# Reading a Tryptophan-Centred Site, One Mutation at a Time

A tryptophan stands out on this target, set in a loop between an aspartate and a tyrosine. A large aromatic surface beside a negative charge offers a binder two quite different kinds of grip. Around it lie a small greasy helix face with one lysine, a cluster of acidic residues, and a loop rich in phenylalanine and proline.

The target is a gamma-glutamylcyclotransferase family protein from *Aestuariivivens sediminis*. The binder is an antibody Fv, with its VH and VL numbered sequentially. Every structure and every binding outcome here is computed from modelled complexes, not measured.

Target sequence: MHSTNYLFVYGTLLSDVNNAMSKFLETHSEYVGKGYFPGKLYMVDWYPGAIAIKQGKNKVFGRIYRMSNAQKVLEVLDGYEGIDEGLYKRHIMEVFLESKTVYNCWVYLYNQPITDLEQIQSGDFLNP

Starting binder: VH: QVQLVQSGAEVKKPGSSVKVSCKASGYTSRRDIIHWVRQAPGQGLEWMGVIFTHGGIADYNQRFKGRVTITADESTSTAYMELSSLRSEDTAVYYCARGNRRTRRNDYWGQGTLVTVSS VL: DIVMTQTPLSLSVTPGQPASISCRSSRSFNSLIMIRGLHWYLQKPGQSPQLLIYKASKRLIGVPDRFSGSGSGTDFTLKISRVEAEDVGVYYCSQMLPDPATFGQGTKLEIK

A model of the two together, with the target as the first chain:
């Protein structure tokens, strides 16, 4: 899979955070629903970072948005997420709704060492 | 070493507009965040808004009700704050301050720009 | 909007004596996030504000160890163990997470 119009966010891009970038995403996309993927969530600084896992019960919870112009939105968000410095990397992942519906979504995965980071056990940034 | 240099002091009449510039020298980044904060004489600090310079994404303090426009020119490393419909209570020193996504704090401050609004 | 309330608004301190400044937020957005966005600034006379303490308790490089920050939830404190003449100015706490960012009213520190 090379592209999708869906984006899954689990951190500071969540609309509940109510900052400039979360508002940007909100105005350039349509909310689809709450979802999760198998992963672990860590507290990096004021912002979280997630890694994907193949095994285990940990989930990363967040929200799915359908971007109106994925190329333009991702160009902005890649700068915000520090892709060029390797802070995060962007992957297409299967994201699951409670209904069991699956969306293929872009996800920003944390791309630095996690050894000294505190895990957010709930996997939910807004309800740690 | 990062420095933020602001445009010079201005004297304005009520009802006019002012546009203050803030030029960053030294390292710049797609994660640069520029905040605008003002301080009326003898008063505290008031946050006006912020811009993510890459992409030009801004957010504002609603207390200014659309009178503030914050923009950036990434090619010149310069941010701008324009305040319209000036009132006497807008007399203040206007600061720009720089942070980034990783820190979300104001590590570097400009020298301030005095804007005096008088009739 | 989160209101940041500082007390006292003014301090007059004999050199060498301690000082303590309180900062309270009207609410906590998220306990993990609030501490990380709670910062203290010092504005010395005639100068721009400068960052002093970040993430409630971490001193910026170059800040003397007589400055300390602490707190959690909605209550935060800046302490100066022994005030010196160079500490004169106005101290501001801030929260920098949900927009709009907000500052306390400021605490003016003077030397007796």
């Amino acid at each position: 899979m090379h592209s999708t119009n869906y984006l899954f966010v689990y951190g500071t891009l969540l609309s509940d955070v109510n900052n400039a970038m979360s508002k940007f995403l909100e105005t350039h996309s349509e909310y689809v629903g709450k979802g999760y993927f198998p992963g672990k969530l860590y507290m990096v600084d004021w912002y979280p970072g997630a890694i994907a896992i193949k095994q285990g019960k940990n989930k990363v919870f967040g929200r799915i948005y359908r971007m109106s112009n994925a190329q333009k939105v991702l160009e902005v968000l890649d700068g915000y997420e520090g892709i060029d410095e390797g802070l995060y990397k962007r992957h297409i992942m299967e994201v699951f709704l409670e209904s069991k519906t699956v969306y293929n979504c872009w996800v920003y995965l944390y791309n630095q060492p996690i050894t000294d980071l505190e895990q957010i056990q709930s996997g939910d940034f807004l309800n740690p | 070493q990062v420095q933020l240099v602001q445009s010079g002091a201005e004297v304005k009449k009520p009802g006019s507009s002012v546009k203050v510039s803030c030029k960053a020298s030294g390292y710049t980044s797609r994660r640069d965040i520029i905040h605008w904060v003002r301080q009326a004489p003898g008063q505290g600090l008031e946050w006006m808004g912020v811009i993510f310079t890459h992409g030009g994404i801004a957010d504002y303090n609603q207390r200014f009700k659309g009178r503030v426009t914050i923009t950036a020119d990434e090619s010149t490393s310069t941010a701008y704050m324009e305040l319209s419909s000036l009132r006497s209570e807008d007399t203040a020193v206007y600061y720009c301050a720089r942070g980034n996504r990783r820190t979300r704090r104001n590590d570097y401050w400009g020298q301030g720009t005095l804007v005096t609004v008088s009739s | 909007d989160i209101v940041m309330t500082q007390t006292p608004l003014s301090l007059s301190v004999t050199p060498g004596q301690p000082a303590s400044i309180s900062c309270r937020s009207s609410r906590s957005f998220n306990s993990l996030i609030m501490i990380r966005g709670l910062h203290w600034y010092l504005q010395k006379p005639g100068q721009s504000p400068q960052l002093l303490i970040y993430k409630a308790s971490k001193r910026l490089i170059g800040v003397p160890d007589r400055f300390s920050g602490s707190g959690s939830g909605t209550d935060f404190t800046l302490k100066i163990s022994r005030v010196e003449a160079e500490d004169v100015g106005v101290y501001y706490c801030s929260q920098m997470l949900p927009d709009p960012a907000t500052f306390g009213q400021g605490t003016k520190l003077e030397i007796k």

The tryptophan is W46, between D45 and Y47. The helix face includes A20, M21, K23 and F24; the acidic cluster includes E81, D84 and E85; the last loop runs from F125 to P128. VH covers the helices and the acids, VL covers the last loop, and both reach W46. The starting binder is the first parent, and each variant is compared with the parent of the moment.

## VH D59→Y + VH R104→L + VL D99→H

D59, in CDR-H2, packs on the target's A20 and K23 and forms a salt bridge with K23. R104, in CDR-H3, packs on W46. D99, in CDR-L3, makes backbone hydrogen bonds to N18, and its side chain bonds to the backbone of A20. Are the three mutations tolerated without loss of affinity?

Yes, with predicted affinity about unchanged, so the parent stays. Y59 still packs on A20 and K23 but loses the salt bridge, L104 still covers W46, and H99 keeps its hydrogen bonds. So much contact survives that a tie seems reasonable.

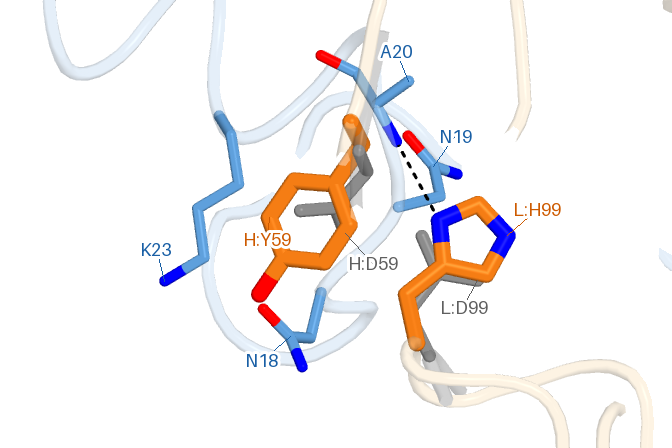
VL D99→H and VH D59→Y near target residues N18, N19, A20 and K23, with old side chains gray, new ones orange and target residues blue. Each close-up shows one of several predicted models, with close polar atoms joined by dashes; the text counts only contacts that most of the models share.

## VH F52→L + VL P98→Y + VL D99→T

F52, in CDR-H2, lies against the target's A20, M21 and Y80. P98 only grazes V17 and N18, while its neighbour D99 holds N18 and A20 as before. Do these mutations leave binding unchanged?

No, predicted binding goes down, and by a lot. The parent stays. The model cannot place this variant reliably on the target, so there are no new contacts to read, and the blame cannot be divided among the three.

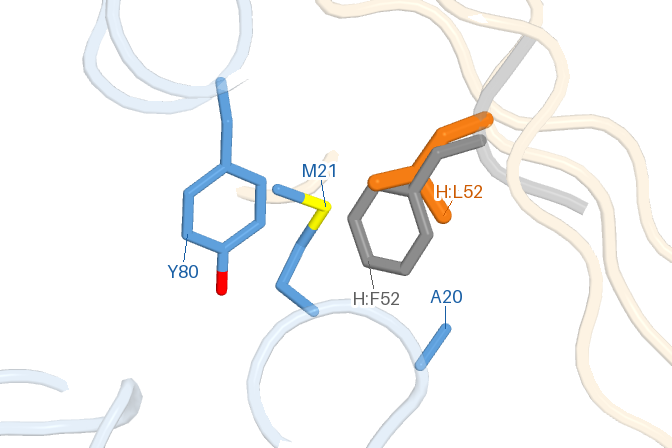
VH F52→L near target residues A20, M21 and Y80.

## VH R104→N + VL L32→H

R104 packs on the target's W46. L32, in CDR-L1, packs on M43 and P128. Briefly, what do these two mutations do to binding?

They are predicted to improve it, and this variant becomes the parent. N104 still packs on W46. H32 keeps M43 and P128, adds F125, and its side chain hydrogen-bonds to the backbone of F125. That polar contact, impossible for leucine's side chain, may help, though the two mutations were not tested apart.

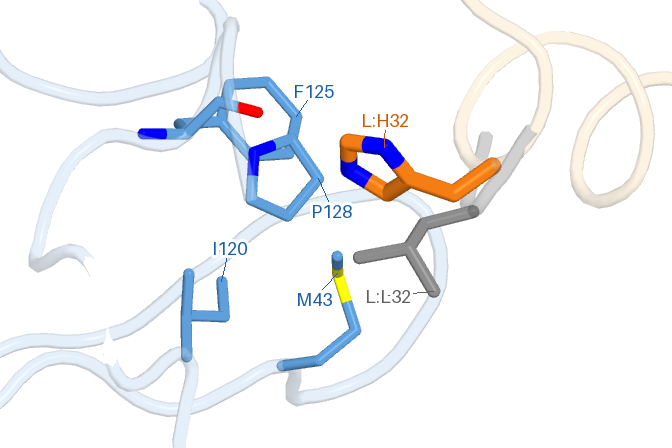
VL L32→H near target residues M43, I120, F125 and P128.

## VH R101→G

R101, in CDR-H3, makes a backbone hydrogen bond to the target's W46, while its side chain packs on Y80 and bonds to that residue's backbone. Glycine has no side chain at all. Would this mutation likely compromise the hold of the binder on the target?

Unlikely; the hold is predicted to stay about the same, and the parent is kept. G101 has no lasting contact with the target, so the contact list does not explain the tie.

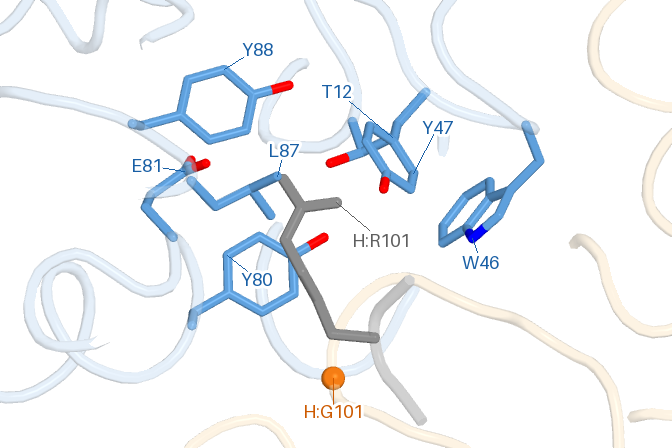
VH R101→G near target residues T12, W46, Y47, Y80, E81, L87 and Y88.

## VH D59→W

D59 again, now alone: it packs on the target's A20 and K23 and pairs its charge with K23. Is tryptophan tolerated here without loss of affinity?

No, some affinity is predicted to be lost, and the parent stays. W59 still packs on A20 and K23, but the salt bridge is gone. Elsewhere in VH, R101 gains E81 and I57 loses A20. The neutral side chain's failure to answer the lysine's charge is a likely part of the cost.

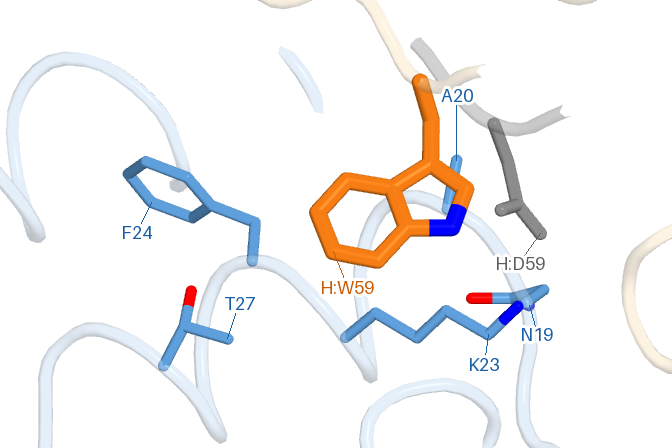
VH D59→W near target residues N19, A20, K23, F24 and T27.

## VH D59→E

What if the negative charge is kept? Glutamate is aspartate with a slightly longer side chain, facing the same A20 and K23 on the target. Does this mutation leave binding unchanged?

No, predicted binding goes down, so the parent remains. E59 keeps both the packing and the salt bridge; the only listed loss is H32's packing on M43, over in VL. The extra length may suit the spot less well, but the contacts do not show why.

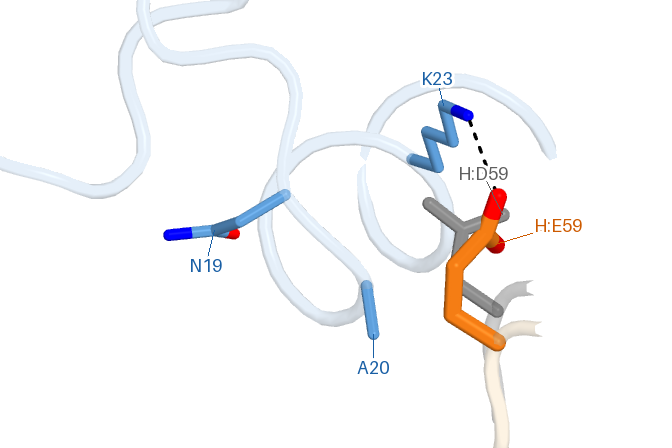
VH D59→E near target residues N19, A20 and K23.

## VH F52→L + VL F29→L

F52 packs on the target's A20, M21 and Y80. F29, in CDR-L1, packs on D16. Both trade an aromatic ring for a smaller greasy side chain. In brief, what happens to binding?

It is predicted to be impaired, and the parent stays. L52 keeps M21 and Y80 but loses A20, and L29 has no lasting contact. VH R31 gains Y80, but in VL, N30 and D99 lose hydrogen bonds to the backbones of L126 and A20, and H32 loses M43. The smaller side chains probably cover less surface.

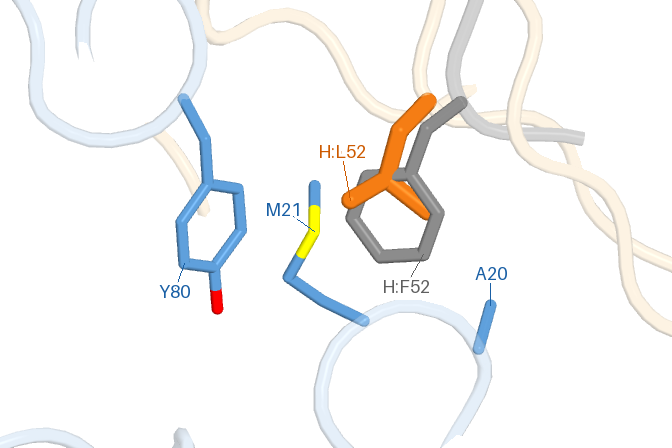
VH F52→L near target residues A20, M21 and Y80.

## VH R31→V + VH I57→Y + VL I33→D

R31, in CDR-H1, packs on the target's G82, hydrogen-bonds to the backbone of G79, and forms salt bridges with D84 and E85. I57, in CDR-H2, packs on A20, M21, F24 and V76. I33, in CDR-L1, packs on F125. Would these mutations likely compromise the hold?

Yes, severely, by the prediction, and the parent is kept. The model finds no dependable placement for the variant. Removing a positive charge that faces two acids is one plausible cause, but the three changes cannot be separated.

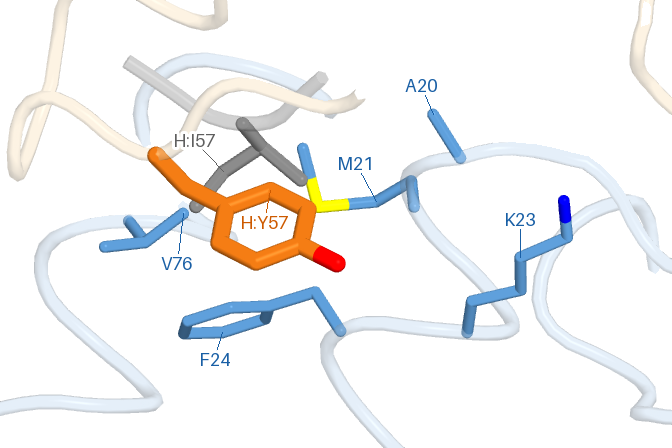
VH I57→Y near target residues A20, M21, K23, F24 and V76.

## VH I57→L

I57 sits among the target's A20, M21, F24 and V76. Leucine has the same atoms, branched differently. Is it tolerated without loss of affinity?

No, a large loss is predicted, and the parent stays. L57 still packs on A20, M21 and F24 but loses V76, and VL D99 loses its bond to the backbone of A20. Side-chain shape seems to matter here, although the drop looks larger than the lost contacts suggest.

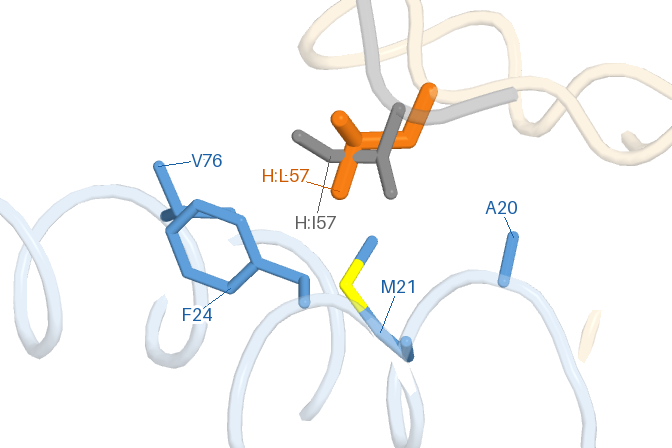
VH I57→L near target residues A20, M21, F24 and V76.

## VH R31→T + VH R101→F

R31 holds the target's G79, G82, D84 and E85. R101 reaches W46 through its backbone and Y80 through its side chain. Do these mutations leave binding unchanged?

No, predicted binding goes down, and the parent is kept. T31 merely skims G79, Y80, G82 and E85. F101 keeps the backbone bond to W46 and packs on Y47 and Y80, while VL H32 loses its bond to F125. Uncharged threonine cannot form the salt bridges, which probably contributes.

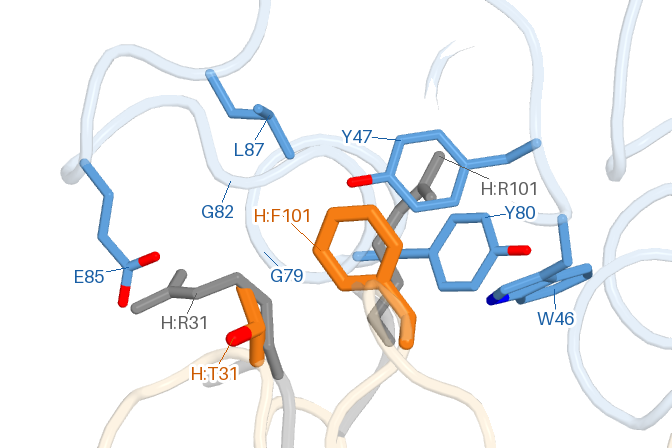
VH R101→F and VH R31→T near target residues W46, Y47, G79, Y80, G82, E85 and L87.

## VH R30→H + VH D59→E + VL H32→S

R30, in CDR-H1, packs on the target's G79. D59 pairs with K23. H32 packs on M43, F125 and P128 and bonds to the backbone of F125. What, briefly, is the effect on binding?

A large predicted impairment; the parent stays. H30 gains a hydrogen bond to D84, and E59 keeps its salt bridge, but S32 makes only slight contact with M43 and P128. VL N30 gains P128. D59→E was unfavorable alone, so it may account for part of the drop, and the smaller serine may add to it.

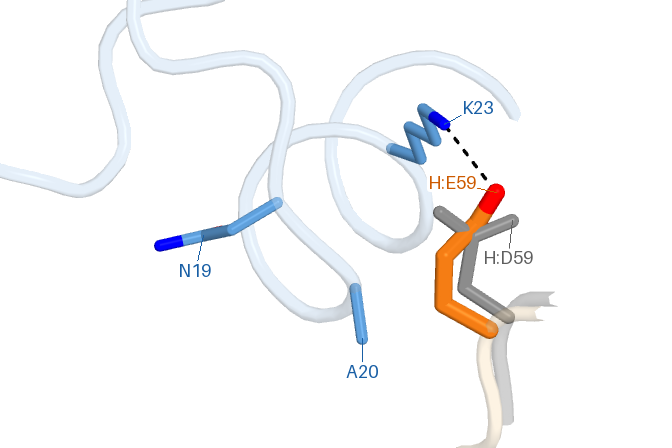
VH D59→E near target residues N19, A20 and K23.

## VL N30→L

N30, in CDR-L1, uses its side chain to hydrogen-bond to the backbone of the target's L126. Leucine cannot. Would the swap likely compromise the hold?

Unlikely; the hold is predicted to tighten, and this variant becomes the parent. L30 packs directly on L126, and nearby I33 gains M43. Greasy contact with a greasy residue apparently makes up for the lost hydrogen bond.

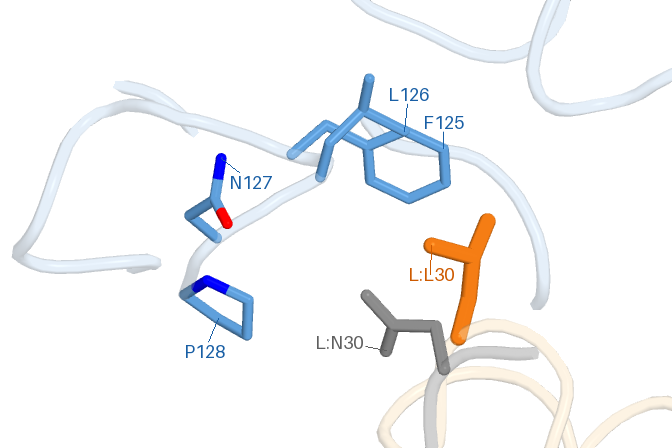
VL N30→L near target residues F125, L126, N127 and P128.

## VH V50→E + VL F29→D

V50, in CDR-H2, has no lasting contact with the target. F29 packs on V17. Both mutations introduce a negative charge. Are they tolerated without loss of affinity?

Yes, and affinity is even predicted to improve, so this variant becomes the parent. E50 packs on A20 and its side chain bonds to that residue's backbone, while D29 touches nothing steadily. In VL, K55 now packs on D45, L97 on V17 and P98 on N18, while I33 loses M43. The new hydrogen bond from E50 is a plausible source of the gain, but the pair was tested only together.

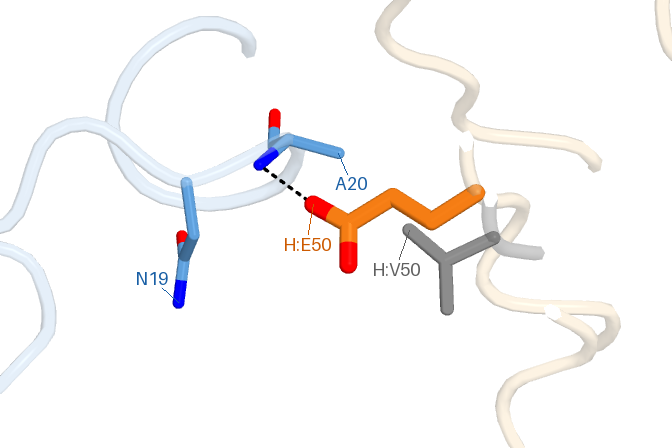
VH V50→E near target residues N19 and A20.

## VH A58→P + VH T103→I + VL K55→E

A58, in CDR-H2, only grazes the target's A20, and T103, in CDR-H3, only grazes W46. K55, in CDR-L2, packs on D45 and forms a salt bridge with it. Do these mutations leave binding unchanged?

No, predicted binding goes down sharply, and the parent is kept. P58 and I103 still make only slight contact, I103 now reaching D45 too. E55 puts a negative charge beside D45, and that repulsion is a likely contributor. In VH, S29 gains E85, R30 gains D84 and H54 gains V76, but R31 loses several of its contacts, including the salt bridge with D84.

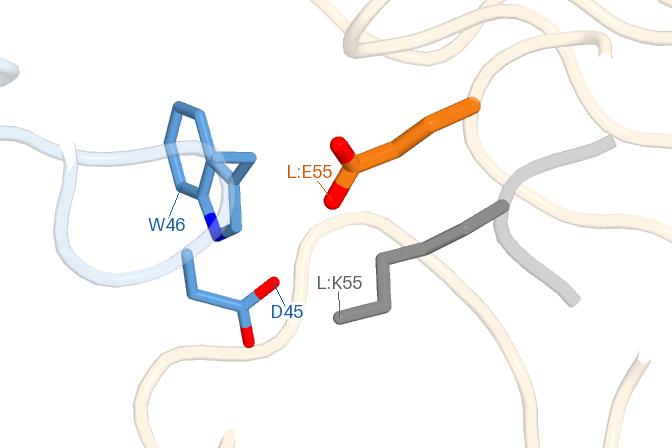
VL K55→E near target residues D45 and W46.

## VH A58→E + VL L30→P + VL H32→F

A58 makes slight contact with the target's A20. L30 packs on L126. H32 packs on M43, F125 and P128 and bonds to the backbone of F125. In brief, how does binding respond?

It is predicted to weaken, and the parent stays. E58 adds nothing, P30 only skims L126, and F32 keeps P128 alone. In VH, H54 gains G79, but R31 loses its bond to the backbone of G79 and R102 its salt bridge with E85. Phenylalanine's side chain cannot make histidine's hydrogen bond, which may be part of the cost.

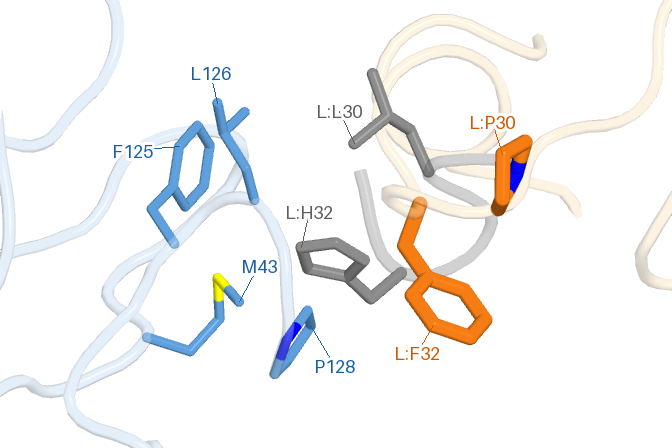
VL H32→F and VL L30→P near target residues M43, F125, L126 and P128.

## VH G55→F + VL R36→L + VL D99→E

G55, in CDR-H2, has no lasting contact. R36, in CDR-L1, packs on the target's M43, D45 and W46 and bonds to the backbone of D45. D99 holds N18, N19 and A20. Would these mutations likely compromise the hold?

Unlikely; the hold is predicted to tighten, and this variant becomes the parent. F55 packs on V76 and G79. L36 gives up D45 but packs on M43, W46 and F125. E99 keeps N19 and a backbone bond to N18, pairs with the backbone of V17, and loses A20. I33 gains L126 and P128, and P98 gains V17, while L30 loses L126 and H32 loses M43 and its bond to F125. The added greasy contact may outweigh the lost polar contact, with credit shared among the three.

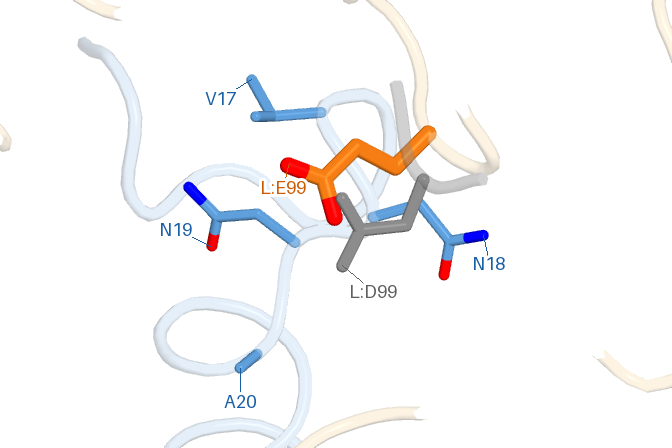
VL D99→E near target residues V17, N18, N19 and A20.

## The Best Design

That last parent is the overall best, predicted to bind far better than the starting binder. It carries V50→E, G55→F and R104→N in VH, and F29→D, N30→L, L32→H, R36→L and D99→E in VL.

Final binder: VH: QVQLVQSGAEVKKPGSSVKVSCKASGYTSRRDIIHWVRQAPGQGLEWMGEIFTHFGIADYNQRFKGRVTITADESTSTAYMELSSLRSEDTAVYYCARGNRRTNRNDYWGQGTLVTVSS VL: DIVMTQTPLSLSVTPGQPASISCRSSRSDLSHIMILGLHWYLQKPGQSPQLLIYKASKRLIGVPDRFSGSGSGTDFTLKISRVEAEDVGVYYCSQMLPEPATFGQGTKLEIK

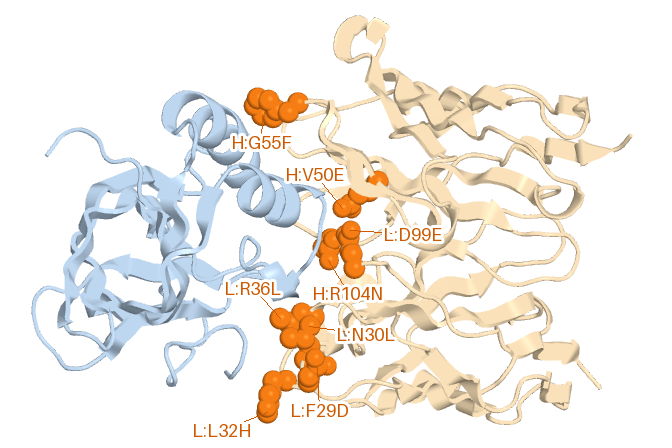
The whole final complex, target pale blue and binder pale orange, with side chains that differ from the start shown as orange spheres.

## What This Target Wants from a Binder

On the helix face, the predictions favor a close match of shape and charge from CDR-H2. Position 57 wants isoleucine, since even leucine costs a great deal. Position 59 favors aspartate opposite K23: tryptophan and glutamate both lose alone, though tyrosine tied in company. F52 looks worth keeping, but leucine there was only tried alongside other changes. E50, reaching the backbone of A20, and F55, packing on V76 and G79, both arrived in winning combinations.

At the acidic cluster, a positive charge at VH 31 appears valuable; both variants without it lost, each with other mutations aboard. R101 makes many contacts, yet glycine there cost nothing in the predictions, a reminder that contacts are not the same as importance.

On the VL side, K55 suits D45, and an acid there is best avoided. Leucine at position 30 is favored on its own evidence. Histidine at 32 came in with a winning pair, and serine and phenylalanine there appeared only in losing variants. Around W46, M43 and F125, the predictions accept greasy L36, and at position 99 they accept glutamate, whose backbone still holds the loop at V17 and N18. The advice for a next design is to protect I57, D59 and L30 first, where single mutations speak most clearly, and to test the combined gains one at a time.